# Designing a minibinder for MepB, one trial at a time

The target is the MepB protein from Bacteroidota.

Target sequence: MTNSSKIFSEIQLLNNSIFKVCGIELENVETEKESQEYSAHNFELNKQKVKFRMAKITPTKTGQFVTIWKRNENGITEPHNVDDVFEFYLIVTRQAERFGVFIFDKTVLSENRILTSKKGEGKRGIRVYPNWSVTENKQAQKTQNWQTKYFVEIGNGIETDLNKVKKLLKIELEKN

Its site spans strands, loops and part of a helix. It is rich in positive side chains, including K61, R71, R124 and R127, and also offers the aromatic rings of F65 and W69. The binder has 73 residues, with three helices and a tail.

Starting binder sequence: MKKLKELLKLEEEFKFEVPEMGKDIMEVEEKERKKVEKKAKGNEEKYIKLMIKLYKKLMRKFFGGDEDEDDFE

Folding the sequences together gives this model.
């Protein structure tokens, strides 16, 4: 088991703030070889494979940008495929005192044309809009609307919606 | 002037968003830019407007861009 003192601070924050509290086991945290500008890691949550990124504020636009690509045999970046082996993509956002995580599964990524499938090529990066982003154009508002369904804010003075975390990570709620 | 400022912001965002080893994306940009140059025929204002549209299109295609298109009735 990886020594917890080696874990990237935002992953450690998620572990302490939501994973442990929900009874979810974090294992096998590994830094990816690529996309280190976005703190790319892989890990497991209750044995389910997770890809992790930290989004960045960009120079001129609202929301935050994150790469979500892989490198092909020729060393060129390409979008992830619907057949790639992972269950979740976790994307953290931080802005001043606000912090939160998007928890996307393959279904939502595919439905929003982010993954490559027979229907077409996916995206090599996306813009994410946490609930505190002020979106002013119609397309950004539409994107924020669907994305925030998968967003959990975490932080001082904010009660973390742990039931939402469990639902998004497909953890059985105790009632059944 | 406002349109030139808008173009410069879009270029800055596009450059920020192009991933490592994004040679194929840059090749697409170059080919499309040359088409814009021909279509503008030396008209700077037309060039700026077409390049704004080009960068919005490229960002939507590769990076899930969320720029509004011009409203039309």
């Amino acid at each position: 088991m990886t020594n917890s003192s080696k874990i990237f601070s935002e992953i450690q924050l998620l572990n302490n703030s939501i994973f442990k509290v929900c009874g979810i086991e974090l294992e096998n945290v590994e830094t990816e070889k690529e996309s280190q500008e976005y703190s790319a890691h892989n890990f497991e949550l209750n044995k389910q494979k997770v890809k992790f990124r930290m989004a960045k504020i960009t120079p001129t636009k609202t929301g935050q940008f994150v790469t979500i690509w892989k490198r092909n045999e020729n060393g060129i970046t390409e979008p992830h495929n619907v057949d790639d082996v992972f269950e979740f993509y976790l994307i953290v956002t931080r802005q001043a005192e606000r912090f939160g995580v998007f928890i996307f599964d393959k279904t939502v990524l595919s439905e929003n044309r982010i993954l490559t499938s027979k229907k077409g090529e996916g995206k090599r990066g996306i813009r994410v809009y946490p609930n505190w982003s002020v979106t002013e154009n119609k397309q950004a508002q539409k994107t924020q609307n669907w994305q925030t369904k998968y967003f959990v804010e975490i932080g001082n003075g904010i009660e973390t919606d742990l039931n939402k975390v469990k639902k998004l990570l497909k953890i059985e709620l105790e009632k059944n | 002037m406002k349109k030139l400022k808008e173009l410069l912001k879009l270029e800055e965002e596009f450059k920020f968003e192009v991933p490592e080893m994004g040679k194929d994306i840059m090749e697409v940009e170059e080919k499309e830019r040359k088409k814009v140059e021909k279509k503008a025929k030396g008209n700077e204002e037309k060039y700026i407007k077409l390049m704004i549209k080009l960068y919005k299109k490229l960002m939507r295609k590769f990076f899930g861009g969320d720029e509004d298109e011009d409203d039309f009735e």

All structures and outcomes here come from comparing computed models of the complex, not from measurements.

## 1. M to E at position 21

Is the variant with M to E at position 21 a stronger binder?

Prediction: Yes, it is modelled as stronger and becomes the running best.

In this binder loop, methionine rests against target R71. Glutamate lies against target E34 and hydrogen-bonds to the backbone of S35, while its own backbone bonds to R71. Nearby, binder D24 moves its salt bridge from target R124 to R71 and gains hydrogen bonds to T77. This wider polar network probably explains the gain.

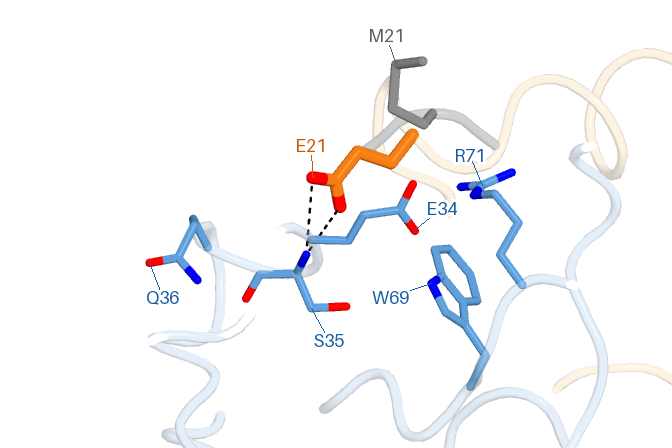
M to E at position 21, with the old binder laid onto the new pose, the old side chain gray, the new one orange, and target E34, S35, W69 and R71 blue. The close-ups each come from a single predicted structure, whose polar contacts are dashed; the discussion ignores those that don't recur across predictions.

## 2. E to Q at position 12, E to H at position 21

Do E to Q at position 12 and E to H at position 21 together enhance binding?

Prediction: No, they reduce predicted binding, and neither is kept.

Position 12, in the first helix, touches target P59 either way. Histidine leans on target R71 but lacks glutamate's hydrogen bonds. Binder D24 loses its bridge to R71, and binder E20 comes near the like-charged target E37. Position 21 is the likelier cause, though the edits are not separated.

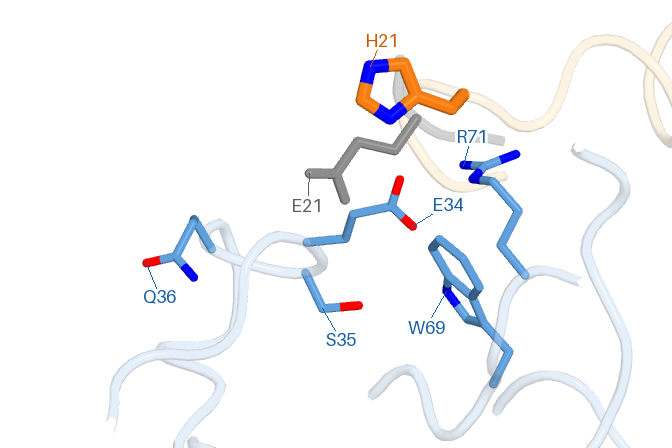
E to H at position 21, with target E34, S35, W69 and R71.

## 3. E to K at position 12, M to D at position 59

True or false: a variant with E to K at position 12 and M to D at position 59 would outperform the running best?

Prediction: True, it is expected to bind better, and both edits carry forward.

Lysine keeps the contact with target P59. In the third helix, methionine only grazes target K61, whereas aspartate forms a salt bridge with it. That charge pair is a plausible explanation, but neither edit can take the credit alone.

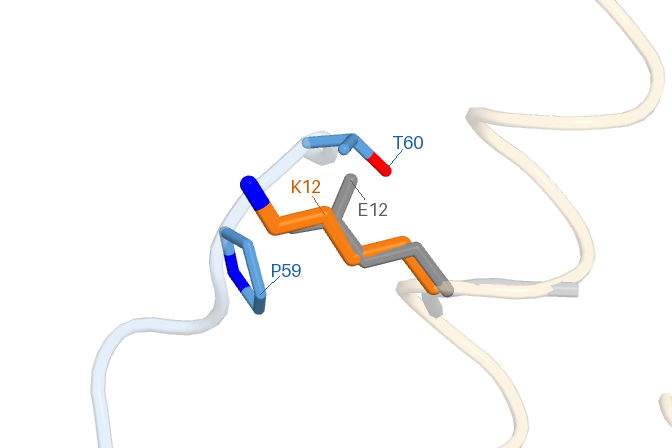
E to K at position 12, with target P59 and T60.

## 4. G to N at position 64

Would G to N at position 64 be a gain or a loss for binding?

Prediction: A large computed loss, so glycine stays.

Just past the third helix, glycine brushes target K123 and G125. Asparagine finds no lasting partner, and the pose shifts. Binder D66 loses its hydrogen bond to target Y129, and binder D68 replaces E67 in bridging to target K61. Glycine may permit a backbone turn that positions the tail.

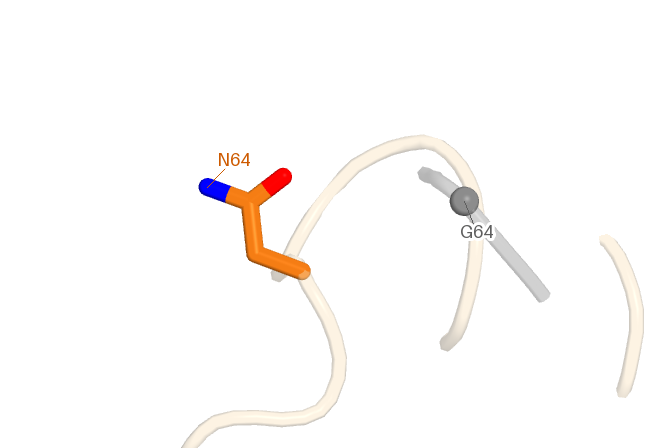
G to N at position 64, with the old binder laid onto the new pose and no target residue near enough to draw.

## 5. K to Y at position 61

Does K to Y at the binder's position 61 make a stronger binder?

Prediction: No, it is modelled as far weaker and is dropped.

This third-helix lysine sits lightly beside target E121, G122 and K123, while tyrosine only skims R124. Binder R60 loses its backbone hydrogen bond to target K123, and binder I25 and F63 lose contact with target R124. The ring seems to unsettle its neighbours.

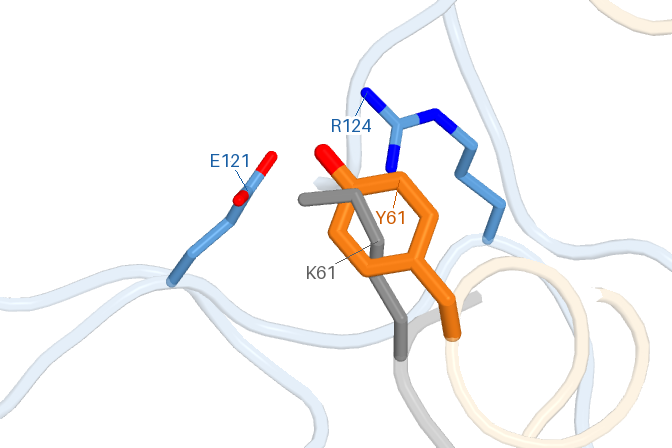
K to Y at position 61, with target E121 and R124.

## 6. E to G at position 21

Does E to G at position 21 enhance binding?

Prediction: No, predicted binding falls, and glutamate remains.

Glycine makes a backbone hydrogen bond with target T77 but gives up the contacts with E34, S35 and R71. Binder D24 swings back from target R71 to R124, supporting the idea that glutamate organises this region.

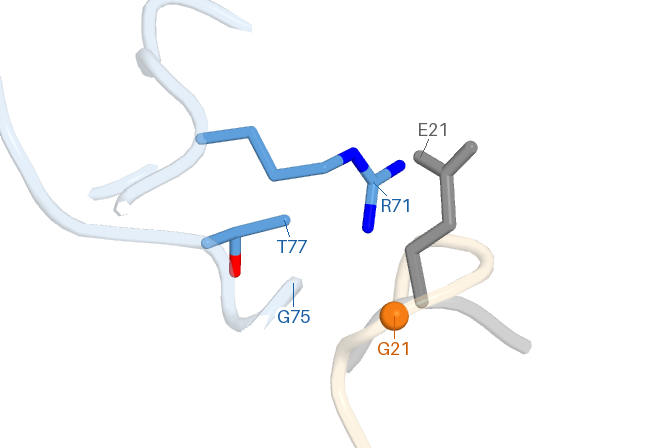
E to G at position 21, with target R71, G75 and T77 and the old binder laid onto the new pose.

## 7. D to F at position 66

True or false: D to F at position 66 would outperform the running best?

Prediction: False, it is expected to bind far worse and is set aside.

This tail aspartate hydrogen-bonds to target Y129 and T143 while nestling against Q139 and A140. Phenylalanine retains only Q139, and the pose shifts. The two target hydroxyls apparently suit a small hydrogen-bond acceptor, a role the ring cannot fill.

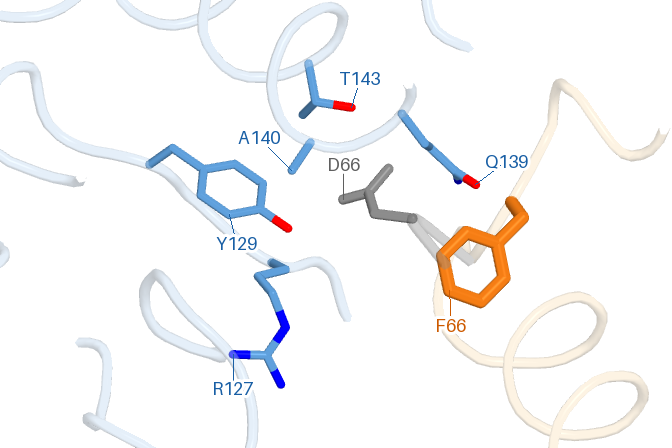
D to F at position 66, with target Y129, Q139, A140 and T143.

## 8. D to E at position 68

Would D to E at position 68 be a gain or a loss?

Prediction: Neither, as computed binding is about the same. Aspartate stays.

In the tail, aspartate touches target N137 and K138 and hydrogen-bonds to the backbone of K138 and Q139. The longer glutamate keeps only the N137 contact, suggesting that those bonds add little overall.

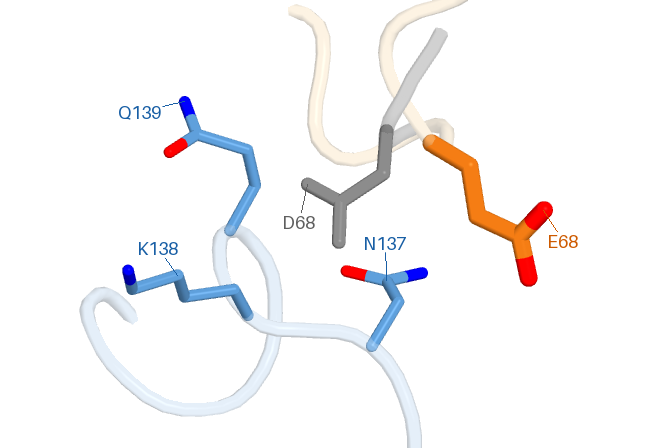
D to E at position 68, with target N137, K138 and Q139.

## 9. F to L at position 63

Is the variant with F to L at position 63 a stronger binder?

Prediction: No, it is modelled as much weaker and is not kept.

At the end of the third helix, phenylalanine lies against target F65, R124 and G125. Leucine reaches only F65, and binder E67 loses its salt bridge with target K61. A hydrophobic side chain alone seems insufficient without the ring's breadth.

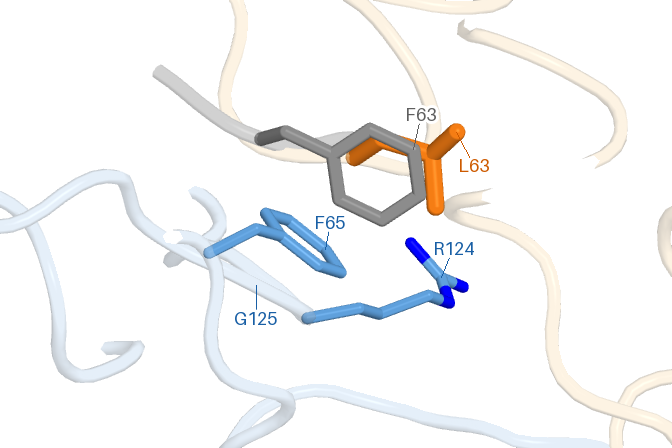
F to L at position 63, with target F65, R124 and G125.

## 10. E to R at position 67

Does E to R at position 67 enhance binding?

Prediction: No, it sharply reduces predicted binding, so the running best stands.

The tail glutamate forms a salt bridge with target K61, whereas arginine merely grazes Q139. Binder F62 also loses its backbone hydrogen bond with target G125. A positive charge is probably unwelcome beside the target's lysine.

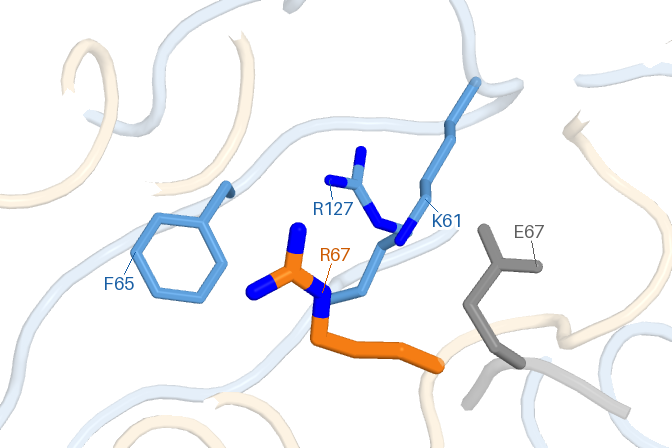
E to R at position 67, with target K61, F65 and R127 and the old binder laid onto the new pose.

## 11. G to Q at position 22, F to N at position 62

True or false: G to Q at position 22 with F to N at position 62 would outperform the running best?

Prediction: False, expected binding is far worse, and both edits are dropped.

The loop glycine hardly meets the target, while glutamine hydrogen-bonds to target W69 and touches T77. However, binder P19 and I25 lose contact with W69. In the third helix, phenylalanine rests on target R124 and pairs its backbone with R124 and G125; asparagine offers just a hydrogen bond to R124. Either edit, or both, could be responsible.

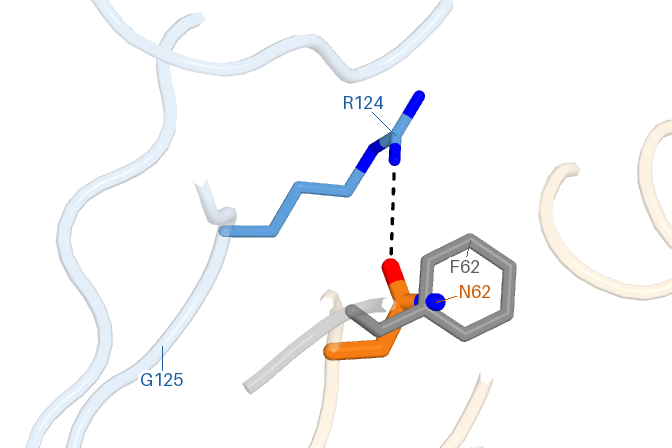
F to N at position 62, with target R124 and G125.

## 12. P to G at position 19

Would P to G at position 19 be a gain or a loss?

Prediction: A computed gain, and the edit joins the running best.

Proline sits against target T67 and W69, while glycine has no steady contact, so the contacts do not explain the result. A more flexible backbone may let this binder loop settle more comfortably.

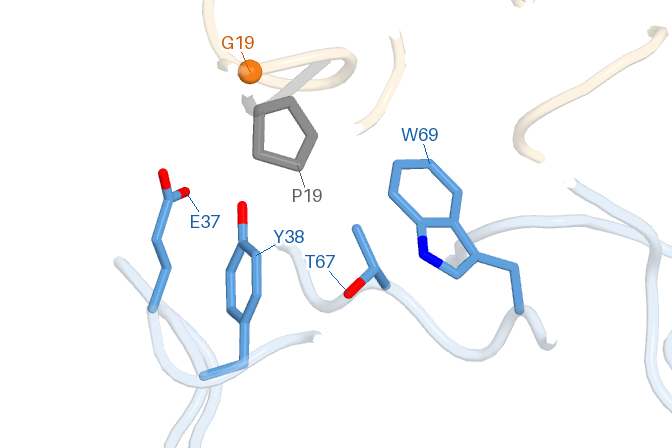
P to G at position 19, with target E37, Y38, T67 and W69.

## 13. I to L at position 25

Does I to L at position 25 give a stronger binder?

Prediction: No, it is modelled to bind about as well, and isoleucine stays.

Both side chains reach from the second helix to target W69 and R124. Elsewhere, target R127 trades a salt bridge with binder E13 for one with binder D59. Similar size and hydrophobicity probably account for the tie.

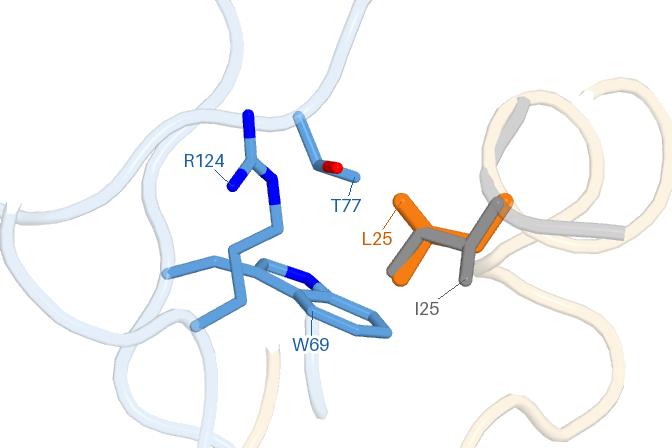
I to L at position 25, with target W69, T77 and R124.

## 14. K to E at position 9

Does K to E at position 9 enhance binding?

Prediction: No, predicted binding is essentially unaltered, and lysine remains.

Either residue in this first-helix position touches target T60. That partner is uncharged, which may be why reversing the charge matters so little.

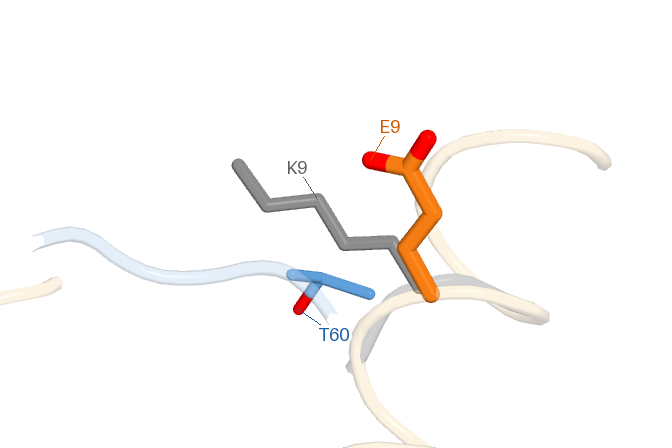
K to E at position 9, with target T60.

## 15. F to N at position 63

True or false: F to N at position 63 would outperform the running best?

Prediction: False, it is expected to underperform, so phenylalanine stays.

Like leucine, asparagine keeps target F65 but loses R124 and G125, again pointing to the ring's reach. Binder D68 also lets go of target K138. The contacts do not clearly explain why this loss is milder than leucine's.

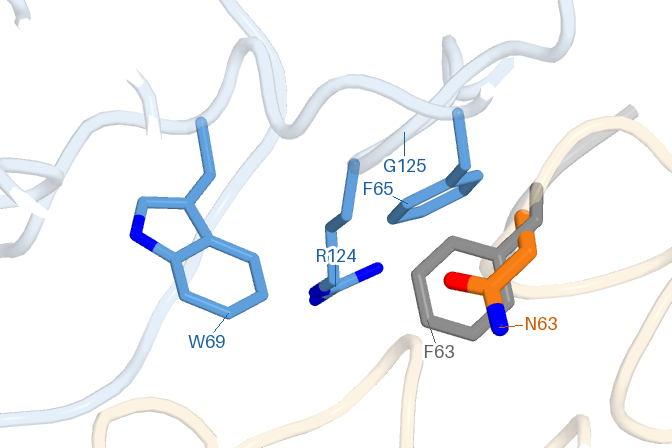
F to N at position 63, with target F65, W69, R124 and G125.

## 16. E to Y at position 67

Would E to Y at position 67 be a gain or a loss?

Prediction: A computed gain, making this the running best.

Tyrosine replaces the salt bridge to target K61 with a hydrogen bond. Taken with the arginine result, this suggests that engaging K61 matters but needs no negative charge. The contacts alone do not show why tyrosine beats glutamate.

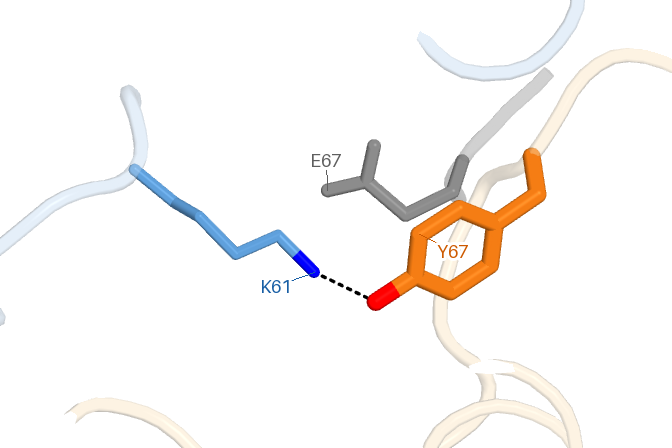
E to Y at position 67, with target K61.

## 17. K to E at position 9

With binder Y67 in place, does K to E at position 9 make a stronger binder?

Prediction: No, it is again modelled to bind about as well, and lysine is kept.

Both residues still rest against target T60, so this position appears indifferent to the charge swap in either setting.

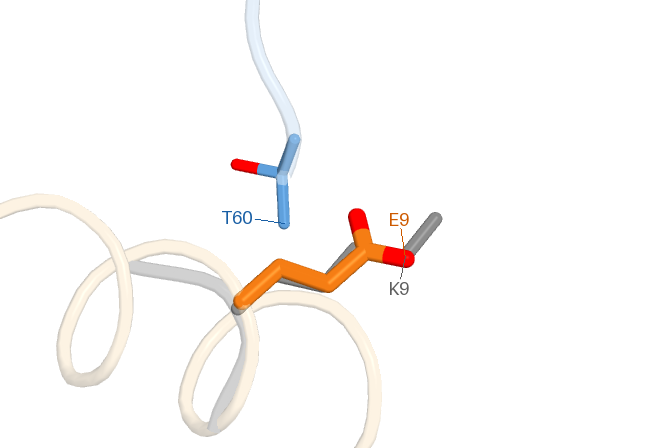
K to E at position 9, with target T60.

## What this target wants

The overall best is the design from trial 16, predicted to bind far better than the start, with a confidently modelled interface. It carries E to K at position 12, P to G at position 19, M to E at position 21, M to D at position 59 and E to Y at position 67.

Final binder sequence: MKKLKELLKLEKEFKFEVGEEGKDIMEVEEKERKKVEKKAKGNEEKYIKLMIKLYKKLDRKFFGGDYDEDDFE

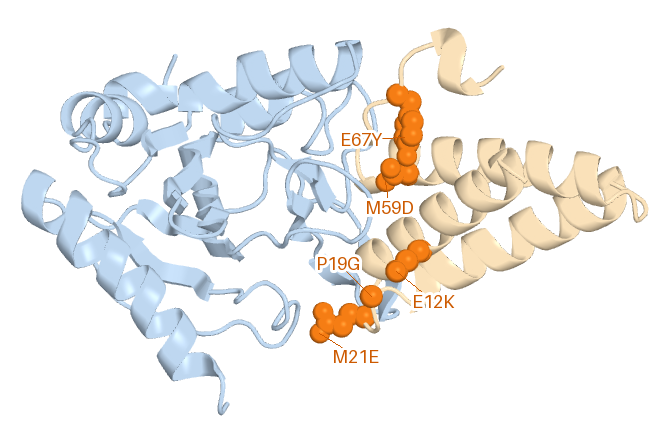
The whole final complex, with the target pale blue, the binder pale orange and side chains that differ from the start as orange spheres.

The predictions favor acidic binder residues facing the target's positive ones: E13 and E17 at target R127, D24 at target R71, and D59 at target K61. They also favor well-placed hydrogen bonds, from binder E21 to target S35, binder D66 to target Y129 and T143, and binder Y67 to target K61.

For packing, the models favor phenylalanine at binder position 63, spanning target F65, R124 and G125. Binder F62 and F16 also sit in the interface, though neither is tested alone. Isoleucine or leucine serves at position 25, glycine is preferred at 19 and 64, and positions 9 and 68 tolerate the swaps tried.

The predictions argue against arginine at binder position 67, a bulky ring at 61 or 66, a smaller side chain at 63, and giving up the glutamate at 21 or the glycine at 64.